# A nanobody against an EthD domain-containing protein

The target, an EthD domain-containing protein from Alphaproteobacteria: MVRISILYPARAGARFDVDYYINRHVPLALEYLGDAIEGFSVDLGSQRPHWPEPAFLAMAHYLCESLEAFEVAYRPHAQALQGDVTNYTDIEPRYQISDVAFQTS

The starting binder, a 124-residue nanobody: QVQLQESGGGLVQAGESLRLSCAASGGKMFRLNFGWFRQAPGKEREFVASIGWINGKTYAMDFVKGRFTISRDNSKNTLYLQMNSLKPEDTAVYYCAASRVLTDNIDEEEYKYWGQGTQVTVSS

This is the structural model for those sequences.
């Protein structure tokens, strides 16, 4: 299985509308990607005492059987999903494809 | 393939509370929005409340707002309808339903998966 991660690097003065992201963008993405998504998570950067500032304001992780399964599902919706990014952030997202080496249930 | 099974219906007195459950199986719950509907004798089925599985965002109709609460337990794949201050006009068969439409404003026609219903009877 592979994990496709969308990472939003922390930047001073960056705009990130968490309510829009969680309540509008993420539901749209999951609806469009449909059965290709085996699992999903969103993490929000947390400022904690005695820990470094978060490197990322937010991270989303899509679990898929393969990169091809993700790409086939994503391609018809790519323009709509990419066009929606400016509605919640001015951060340039970074992307990572990872092989899942180990995961607990 | 998604299967829904309601439980927790019964006969209660006006002013009492009842909690309905809907067990969901056979699919990935994060791809679904869930709702409760009801159908009183001689009436059309009507929407009661909905919840998004992932974001927990809820909506309830004005006629039940403040009395009914929809919730979920992700660990049990179970949806709940807590019904407080029950009235005789709440008497109906209650249905759990699910939709693959994950955005807001889901029309009843978009709910493709339905349970068999559970009877709630509120005596005066």
């Amino acid at each position: 299985m592979v994990r496709i991660s969308i990472l939003y690097p922390a930047r001073a003065g960056a705009r990130f509308d968490v309510d829009y992201y969680i309540n509008r963008h993420v539901p749209l993405a999951l609806e469009y990607l449909g059965d290709a998504i085996e699992g999903f998570s969103v993490d929000l950067g947390s400022q904690r005492p005695h820990w470094p500032e978060p490197a990322f304001l937010a991270m989303a992780h899509y679990l898929c059987e393969s990169l091809e399964a993700f790409e086939v599902a994503y391609r018809p919706h790519a323009q709509a999903l990419q066009g929606d990014v400016t509605n919640y952030t001015d951060i340039e997202p970074r992307y990572q494809i990872s092989d899942v080496a180990f995961q607990t249930s | 393939q998604v299967q829904l099974q309601e439980s927790g219906g019964g006969l209660v007195q006006a002013g009492e509370s009842l909690r309905l459950s809907c067990a969901a199986s056979g699919g990935k719950m994060f791809r679904l929005n869930f709702g409760w509907f009801r159908q009183a004798p001689g009436k059309e089925r009507e929407f009661v409340a909905s919840i998004g599985w992932i974001n927990g965002k809820t909506y309830a109709m004005d006629f039940v707002k403040g009395r009914f609460t929809i919730s979920r337990d992700n660990s049990k794949n179970t949806l709940y309808l807590q019904m407080n201050s029950l009235k005789p006009e709440d008497t109906a068969v209650y249905y759990c339903a699910a939709s693959r439409v994950l955005t807001d404003n889901i029309d009843e026609e978009e709910y493709k998966y339905w349970g068999q219903g559970t009877q709630v009877t509120v005596s005066s």

The site comprises target residues I22, N23, P27, L28, L30 and E31 on a helical stretch, G34, D35 and I37 in a loop, and E38, G39 and F40 on a strand. It mixes nonpolar surface with acidic side chains. At the start, the nanobody's CDR1 loop meets the target's loop and strand through K28, F30 and R31, while CDR3 sets R100 beside target D35 and L102 against the helix.

Numbering is sequential along each chain and follows no antibody scheme. All structures and binding effects here are computed predictions, and none is a measurement. Each design is made from the best one so far, called the current lead.

## CDR1 and CDR3 along the helix and acidic loop

After N55->Q and L102->Y, the binder is predicted to bind more loosely. In the starting design, binder N55 grazes target I22, N23 and P27. Binder L102 rests against target P27, L30 and E31, and its backbone hydrogen-bonds to E31. The variant cannot be placed reliably on the target. Tyrosine may be too bulky for the leucine's spot, but either mutation could be responsible.

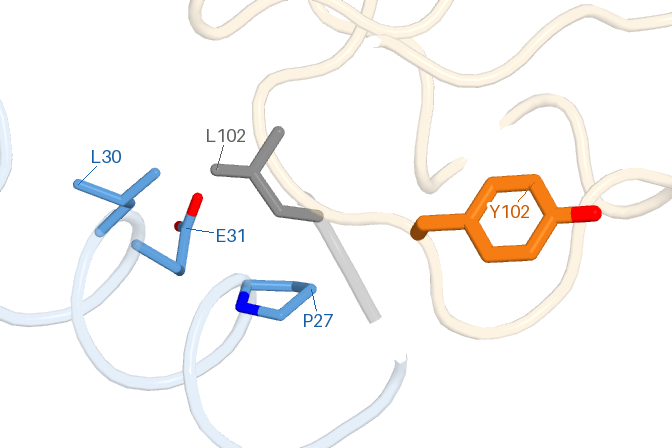
Binder L102->Y beside target P27, L30 and E31, with the old side chain gray, the new one orange and target residues blue. These views use one predicted model apiece and draw its polar contacts as dashes; the text counts only contacts that most of the models share.

With the current lead as the baseline, R31->N and R100->K together lower predicted affinity. Both arginines form salt bridges with target D35, and binder R31 also hydrogen-bonds to the backbone of target G34, D35 and I37. The variant's binding geometry is uncertain. Asparagine lacks arginine's charge and reach, a plausible cost, although the lysine may contribute too.

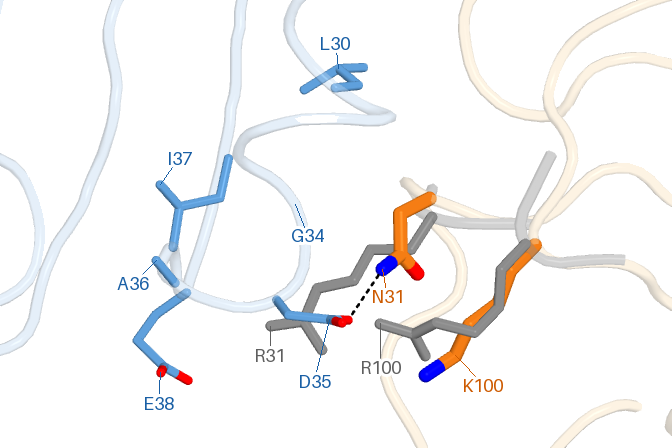
Binder R31->N and R100->K near target G34, D35, I37 and E38.

Predicted affinity after K28->I and L102->M is reduced. Binder K28 makes a salt bridge with target E38, which isoleucine cannot supply, and methionine replaces the branched leucine on the target helix with a more flexible chain. With no dependable model of this complex, these possible costs cannot be separated. The starting design remains the current lead.

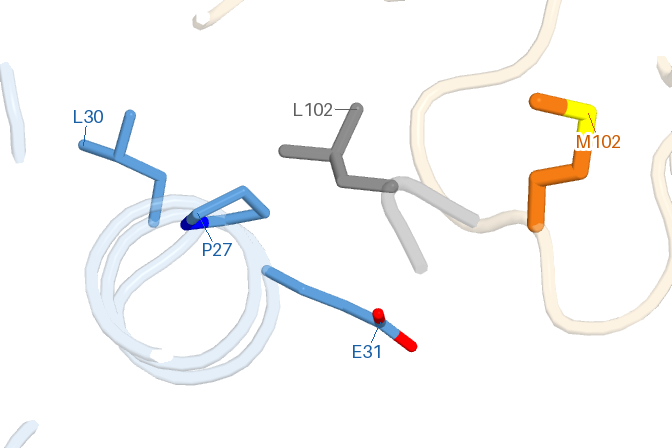
Binder L102->M, overlaid on the earlier design's pose, beside target P27, L30 and E31.

The mutation L32->F is predicted to stabilize the complex greatly. Neither leucine nor phenylalanine at this CDR1 position keeps a consistent contact with the target. The changes appear elsewhere: binder I54 now lies against target L30, while binder R31 gives up its packing and backbone hydrogen bond with target G34. The effect is presumably indirect, with the larger ring perhaps adjusting how the binding loops sit. This design becomes the current lead.

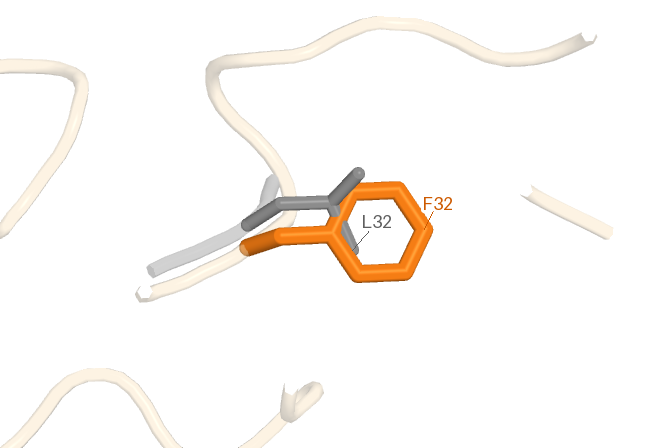
Binder L32->F, with no target residue close enough to be drawn.

After V101->T, the binder is expected to bind about as before. Valine and threonine have similar shapes, and each only brushes target E31 from this CDR3 position. The added hydroxyl brings no evident benefit, and binder T103 loses its packing against target L28 at no clear net cost. The current lead keeps V101.

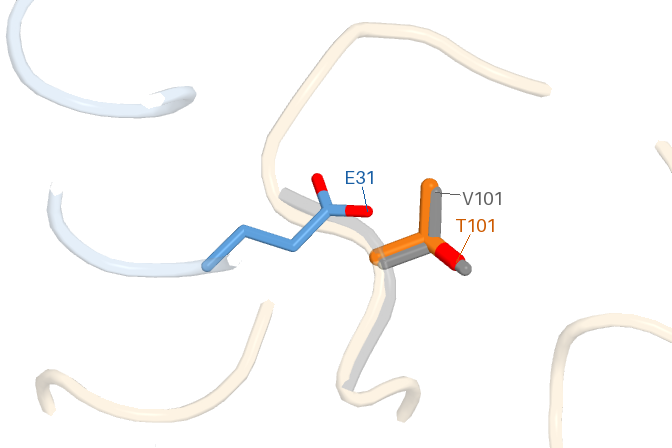
Binder V101->T beside target E31.

Relative to the current lead, R31->K lowers predicted affinity. Lysine preserves the salt bridge with target D35 and the hydrogen bond to the backbone of target I37, but loses the packing and backbone hydrogen bond with D35. This single mutation suggests that charge is only part of the job. Arginine's broad, flat guanidinium group can donate hydrogen bonds across more of the loop than lysine's compact amine. R31 stays.

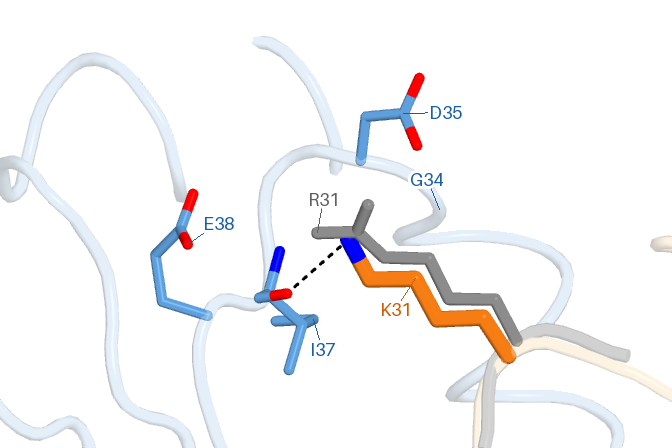
Binder R31->K near target G34, D35, I37 and E38.

## CDR2 and the neighbouring contacts

Modelled affinity after N55->G is reduced. In the current lead, binder N55 hydrogen-bonds to target N23, whereas glycine, having no side chain, only skims target I22 and N23. Binder F30 also trades contact with target E38 for contact with target L30. Losing a side-chain contact may explain the result, and glycine may also make CDR2 more flexible. The mutation is dropped.

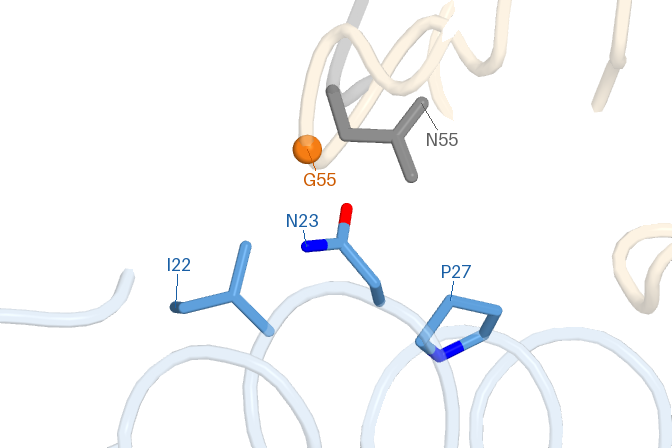
Binder N55->G near target I22, N23 and P27.

Together, K28->Y and L102->W are predicted to destabilize the complex severely. In the current lead, binder K28 lies against target E38 and hydrogen-bonds to its backbone, while binder L102 sits on target P27, L30 and E31. No trustworthy arrangement emerges with the aromatic replacements. Tryptophan may crowd the helix, though its effect is not isolated from the tyrosine's. Neither is kept.

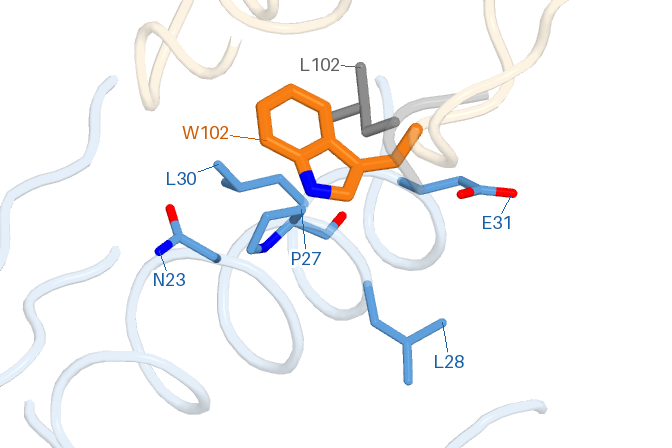
Binder L102->W, overlaid on the earlier design's pose, near target N23, P27, L28, L30 and E31.

After G52->L and N55->L, the binder is predicted to bind tighter. Binder position 52 goes from no lasting contact to a light touch on target P27. Binder position 55 exchanges its hydrogen bond with target N23 for packing against target I22. Covering nonpolar surface may be worth more here than a hydrogen bond that water could also supply, but the credit belongs to the pair. Both leucines join F32 in the current lead.

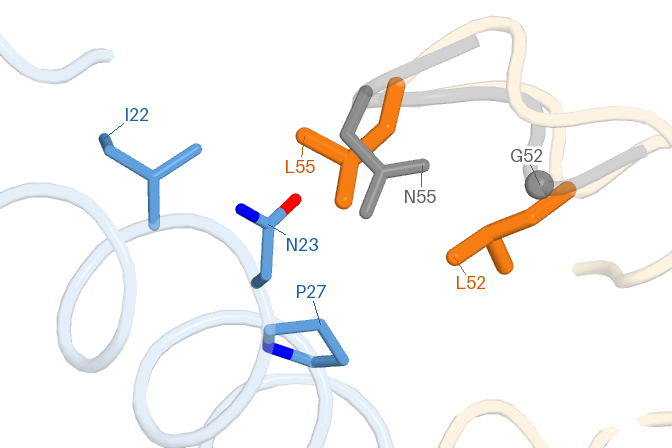
Binder G52->L and N55->L near target I22, N23 and P27.

With this new lead as the baseline, L52->P sharply lowers predicted affinity. The light contact with target P27 disappears, and binder R31 loses a salt bridge that it makes with target E38 in the current lead. So faint a contact at P27 seems unlikely to explain so large a drop. Proline restricts the backbone and removes an amide hydrogen, so it may distort the base of CDR2 and disturb its neighbours. L52 stays.

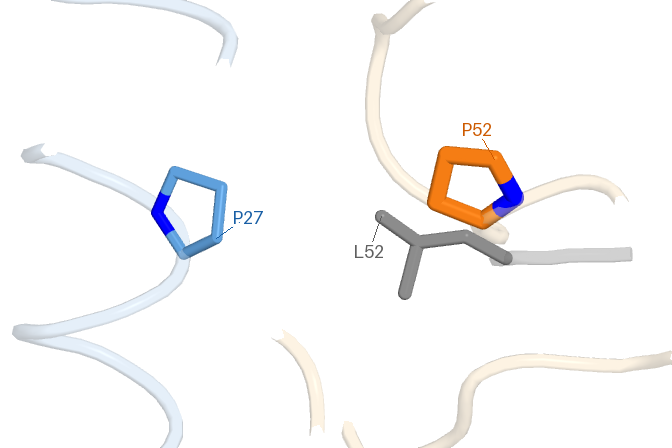
Binder L52->P beside target P27.

## The helical face from I22 to E31

Predicted affinity after V101->K and D104->Q is improved. Where valine only brushes target E31, binder K101 lies along that side chain and forms a salt bridge with it. Binder position 104 has no persistent target contact before or after. The salt bridge is the visible explanation, but removing a negative charge from a loop facing an acidic site could also help. Both mutations pass into the current lead.

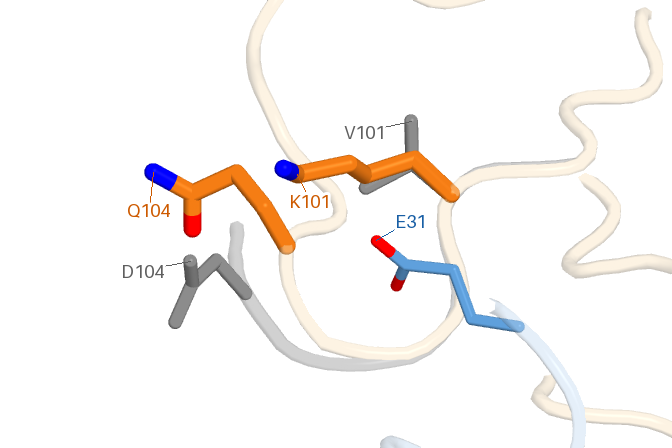
Binder V101->K and D104->Q, shown with target E31.

The computed outcome of L55->N and K57->Y is a less stable complex. Binder N55 hydrogen-bonds to target N23 and to the backbone of target I22, replacing leucine's packing on I22. At binder position 57, lysine and tyrosine alike only graze target N23. Extra hydrogen bonds therefore do not guarantee a better design. The result fits a preference for nonpolar packing at position 55, though the tyrosine may share the blame, and both mutations are discarded.

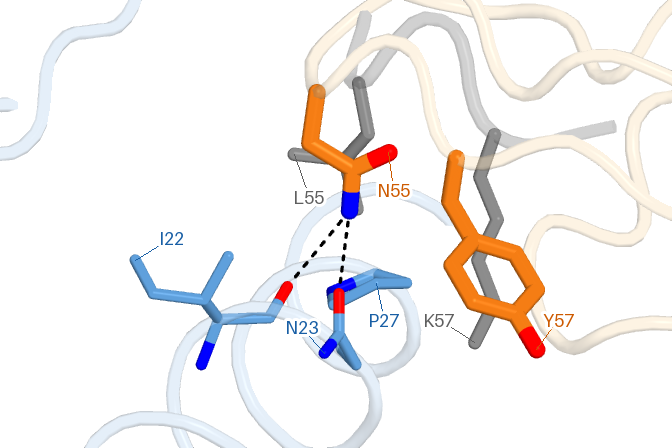
Binder L55->N and K57->Y near target I22, N23 and P27.

After K101->R and T103->L, the binder is expected to bind much as before. Arginine retains the salt bridge with target E31 but not lysine's packing. At binder position 103, leucine keeps the contacts with target P27 and L28 and adds target R24, while giving up threonine's side-chain and backbone hydrogen bonds to E31. Gains and losses may roughly cancel, and the current lead is unchanged.

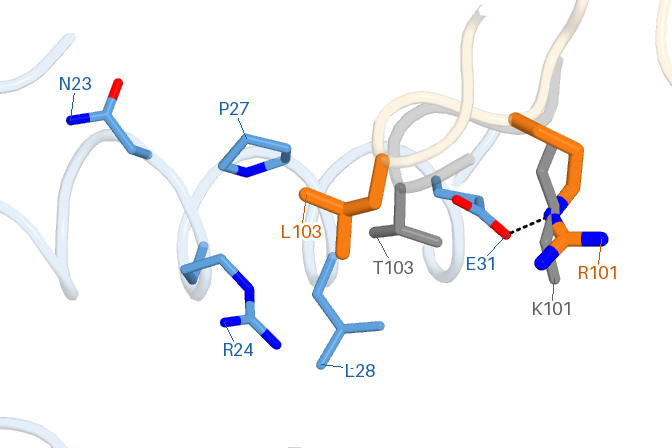
Binder K101->R and T103->L near target R24, P27, L28 and E31.

Compared with the current lead, L102->R greatly lowers predicted affinity. Leucine's fit against target P27, L30 and E31 gives way to a complex that cannot be modelled with confidence. An arginine might look attractive so near the acidic E31, but this position also faces nonpolar P27 and L30, where burying a long, charged side chain is probably costly. L102 stays.

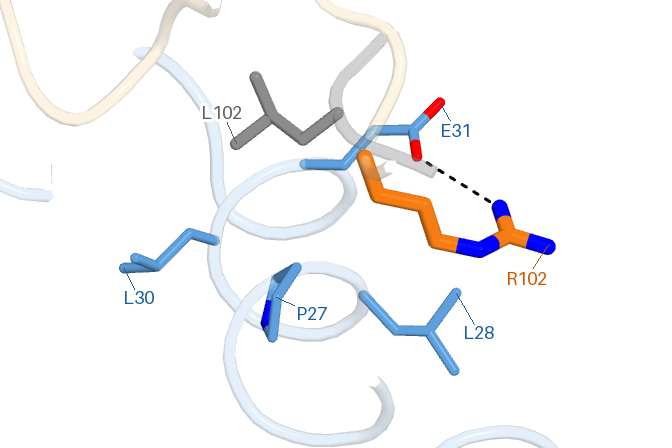
Binder L102->R near target P27, L28, L30 and E31.

Computed affinity after I54->L and L55->R is greatly reduced. Binder I54 contacts target L30 and F40, whereas leucine, branching farther from the backbone, reaches only L30. Binder R55 still lies against target I22 but brings a charge to a nonpolar contact. Elsewhere, binder R31 loses its salt bridge with target E38, and binder L52 and K101 lose their packing on target P27 and E31, respectively. Such scattered losses suggest that the pair shifts how the nanobody sits, and neither mutation is kept.

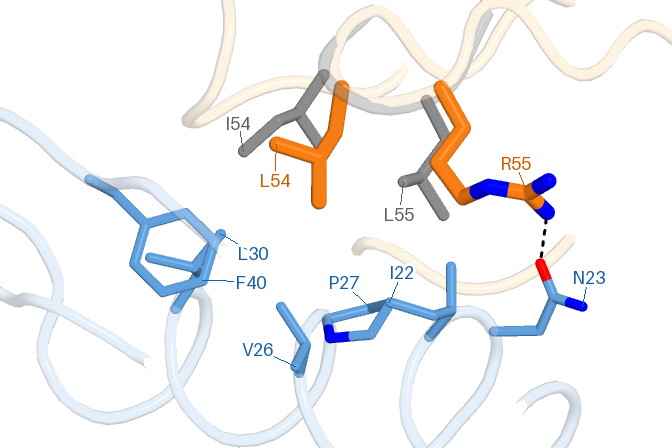
Binder I54->L and L55->R near target I22, P27, L30 and F40.

The mutation L55->H is predicted to destabilize the complex. Leucine sits against target I22, while histidine makes only glancing contact with target I22, N23 and P27. Because position 55 changes alone, this is more direct evidence that an aliphatic side chain suits the spot better than a flat, polar ring. The current lead keeps L55.

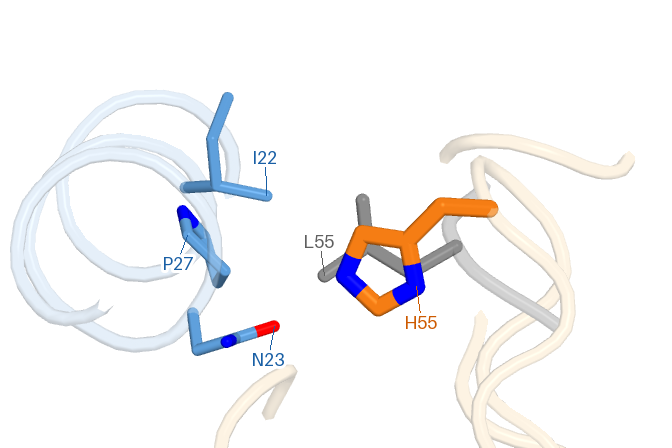
Binder L55->H near target I22, N23 and P27.

## Where the helix meets the loop

After R31->Y and L102->I, the binder is predicted to bind far more loosely. In the current lead, binder R31 forms salt bridges with target D35 and E38 and hydrogen-bonds to the loop's backbone, a network that neutral tyrosine cannot reproduce. Isoleucine is as nonpolar as binder L102 but presents a different shape to the target helix. The variant's placement is too uncertain to show which change matters more, and both are dropped.

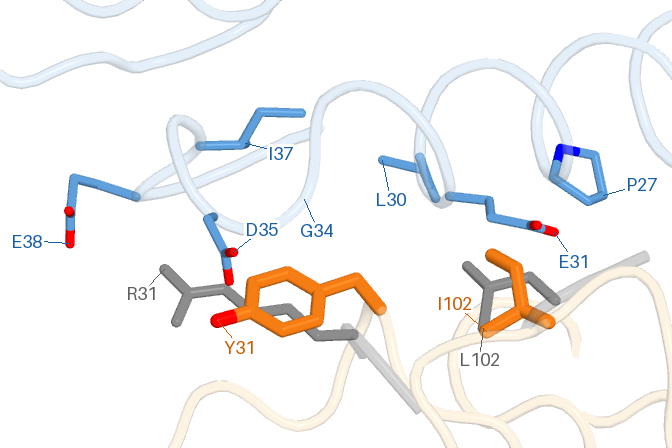
Binder R31->Y and L102->I near target P27, L30, E31, D35, I37 and E38.

With the current lead as the baseline, L102->H sharply lowers predicted affinity. Histidine retains the packing on target P27 and E31 and the backbone hydrogen bond to E31, but loses contact with target L30. Binder L52 and K101 also lose their packing on target P27 and E31, and a new hydrogen bond from binder K57 to target N23 does not compensate. Nonpolar contact with L30 appears to be an important part of what leucine provides, and L102 stays.

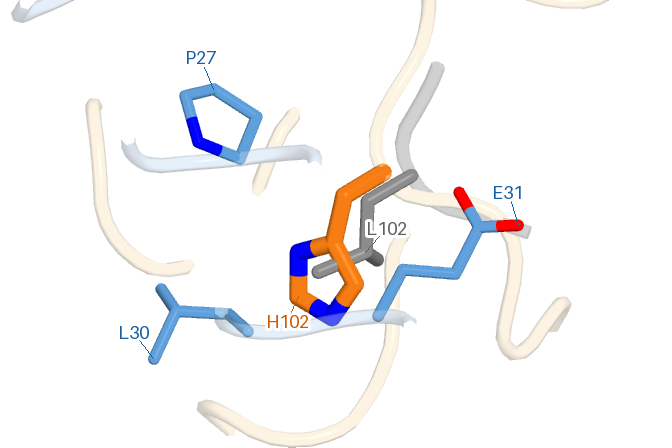
Binder L102->H beside target P27, L30 and E31.

## The whole interface

The best design overall carries L32->F, G52->L, N55->L, V101->K and D104->Q. It is predicted to bind far better than the starting nanobody, and its interface is modelled with confidence.

Its sequence: QVQLQESGGGLVQAGESLRLSCAASGGKMFRFNFGWFRQAPGKEREFVASILWILGKTYAMDFVKGRFTISRDNSKNTLYLQMNSLKPEDTAVYYCAASRKLTQNIDEEEYKYWGQGTQVTVSS

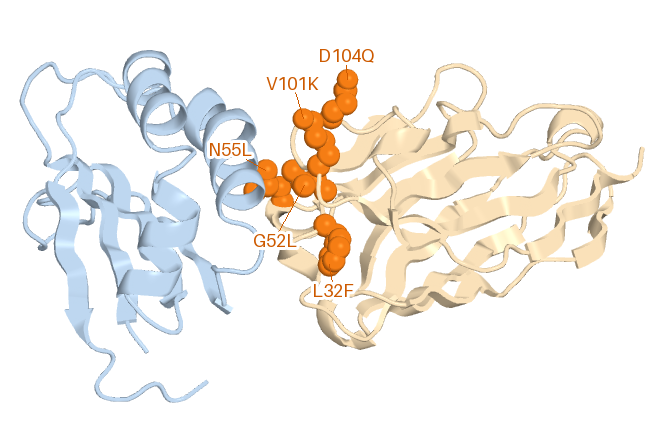
The final complex, with the target pale blue, the binder pale orange and the side chains that differ from the start as orange spheres.

The predictions favor a binder that covers the target's nonpolar surface with aliphatic side chains and meets the nearby acids with positive charges. On the nonpolar side, binder L102 sits on target P27 and L30, binder I54 spans target L30 and F40, and binder L52 and L55 cover target P27 and I22. Behind the interface, phenylalanine is strongly favored over leucine at binder position 32, apparently as indirect support.

On the acidic side, binder position 31 favors arginine, which engages target D35, E38 and the loop backbone together. Lysine at binder position 101, introduced alongside a neutral Q104, pairs with target E31, and arginine there appears tolerable. Binder K28 and R100 pair with target E38 and D35, binder F30 covers target I37 through G39, and binder T103 contacts target P27, L28 and E31, though none of these residues is tested alone.

The predictions argue against replacing binder L102, since every design that does so fares worse, with arginine and histidine each very costly alone. They also disfavor lysine at binder position 31, proline at 52, glycine or histidine at 55, and the combination of leucine at 54 with arginine at 55. Positive charge is favored where it can reach a target acid without displacing a well-fitted nonpolar side chain.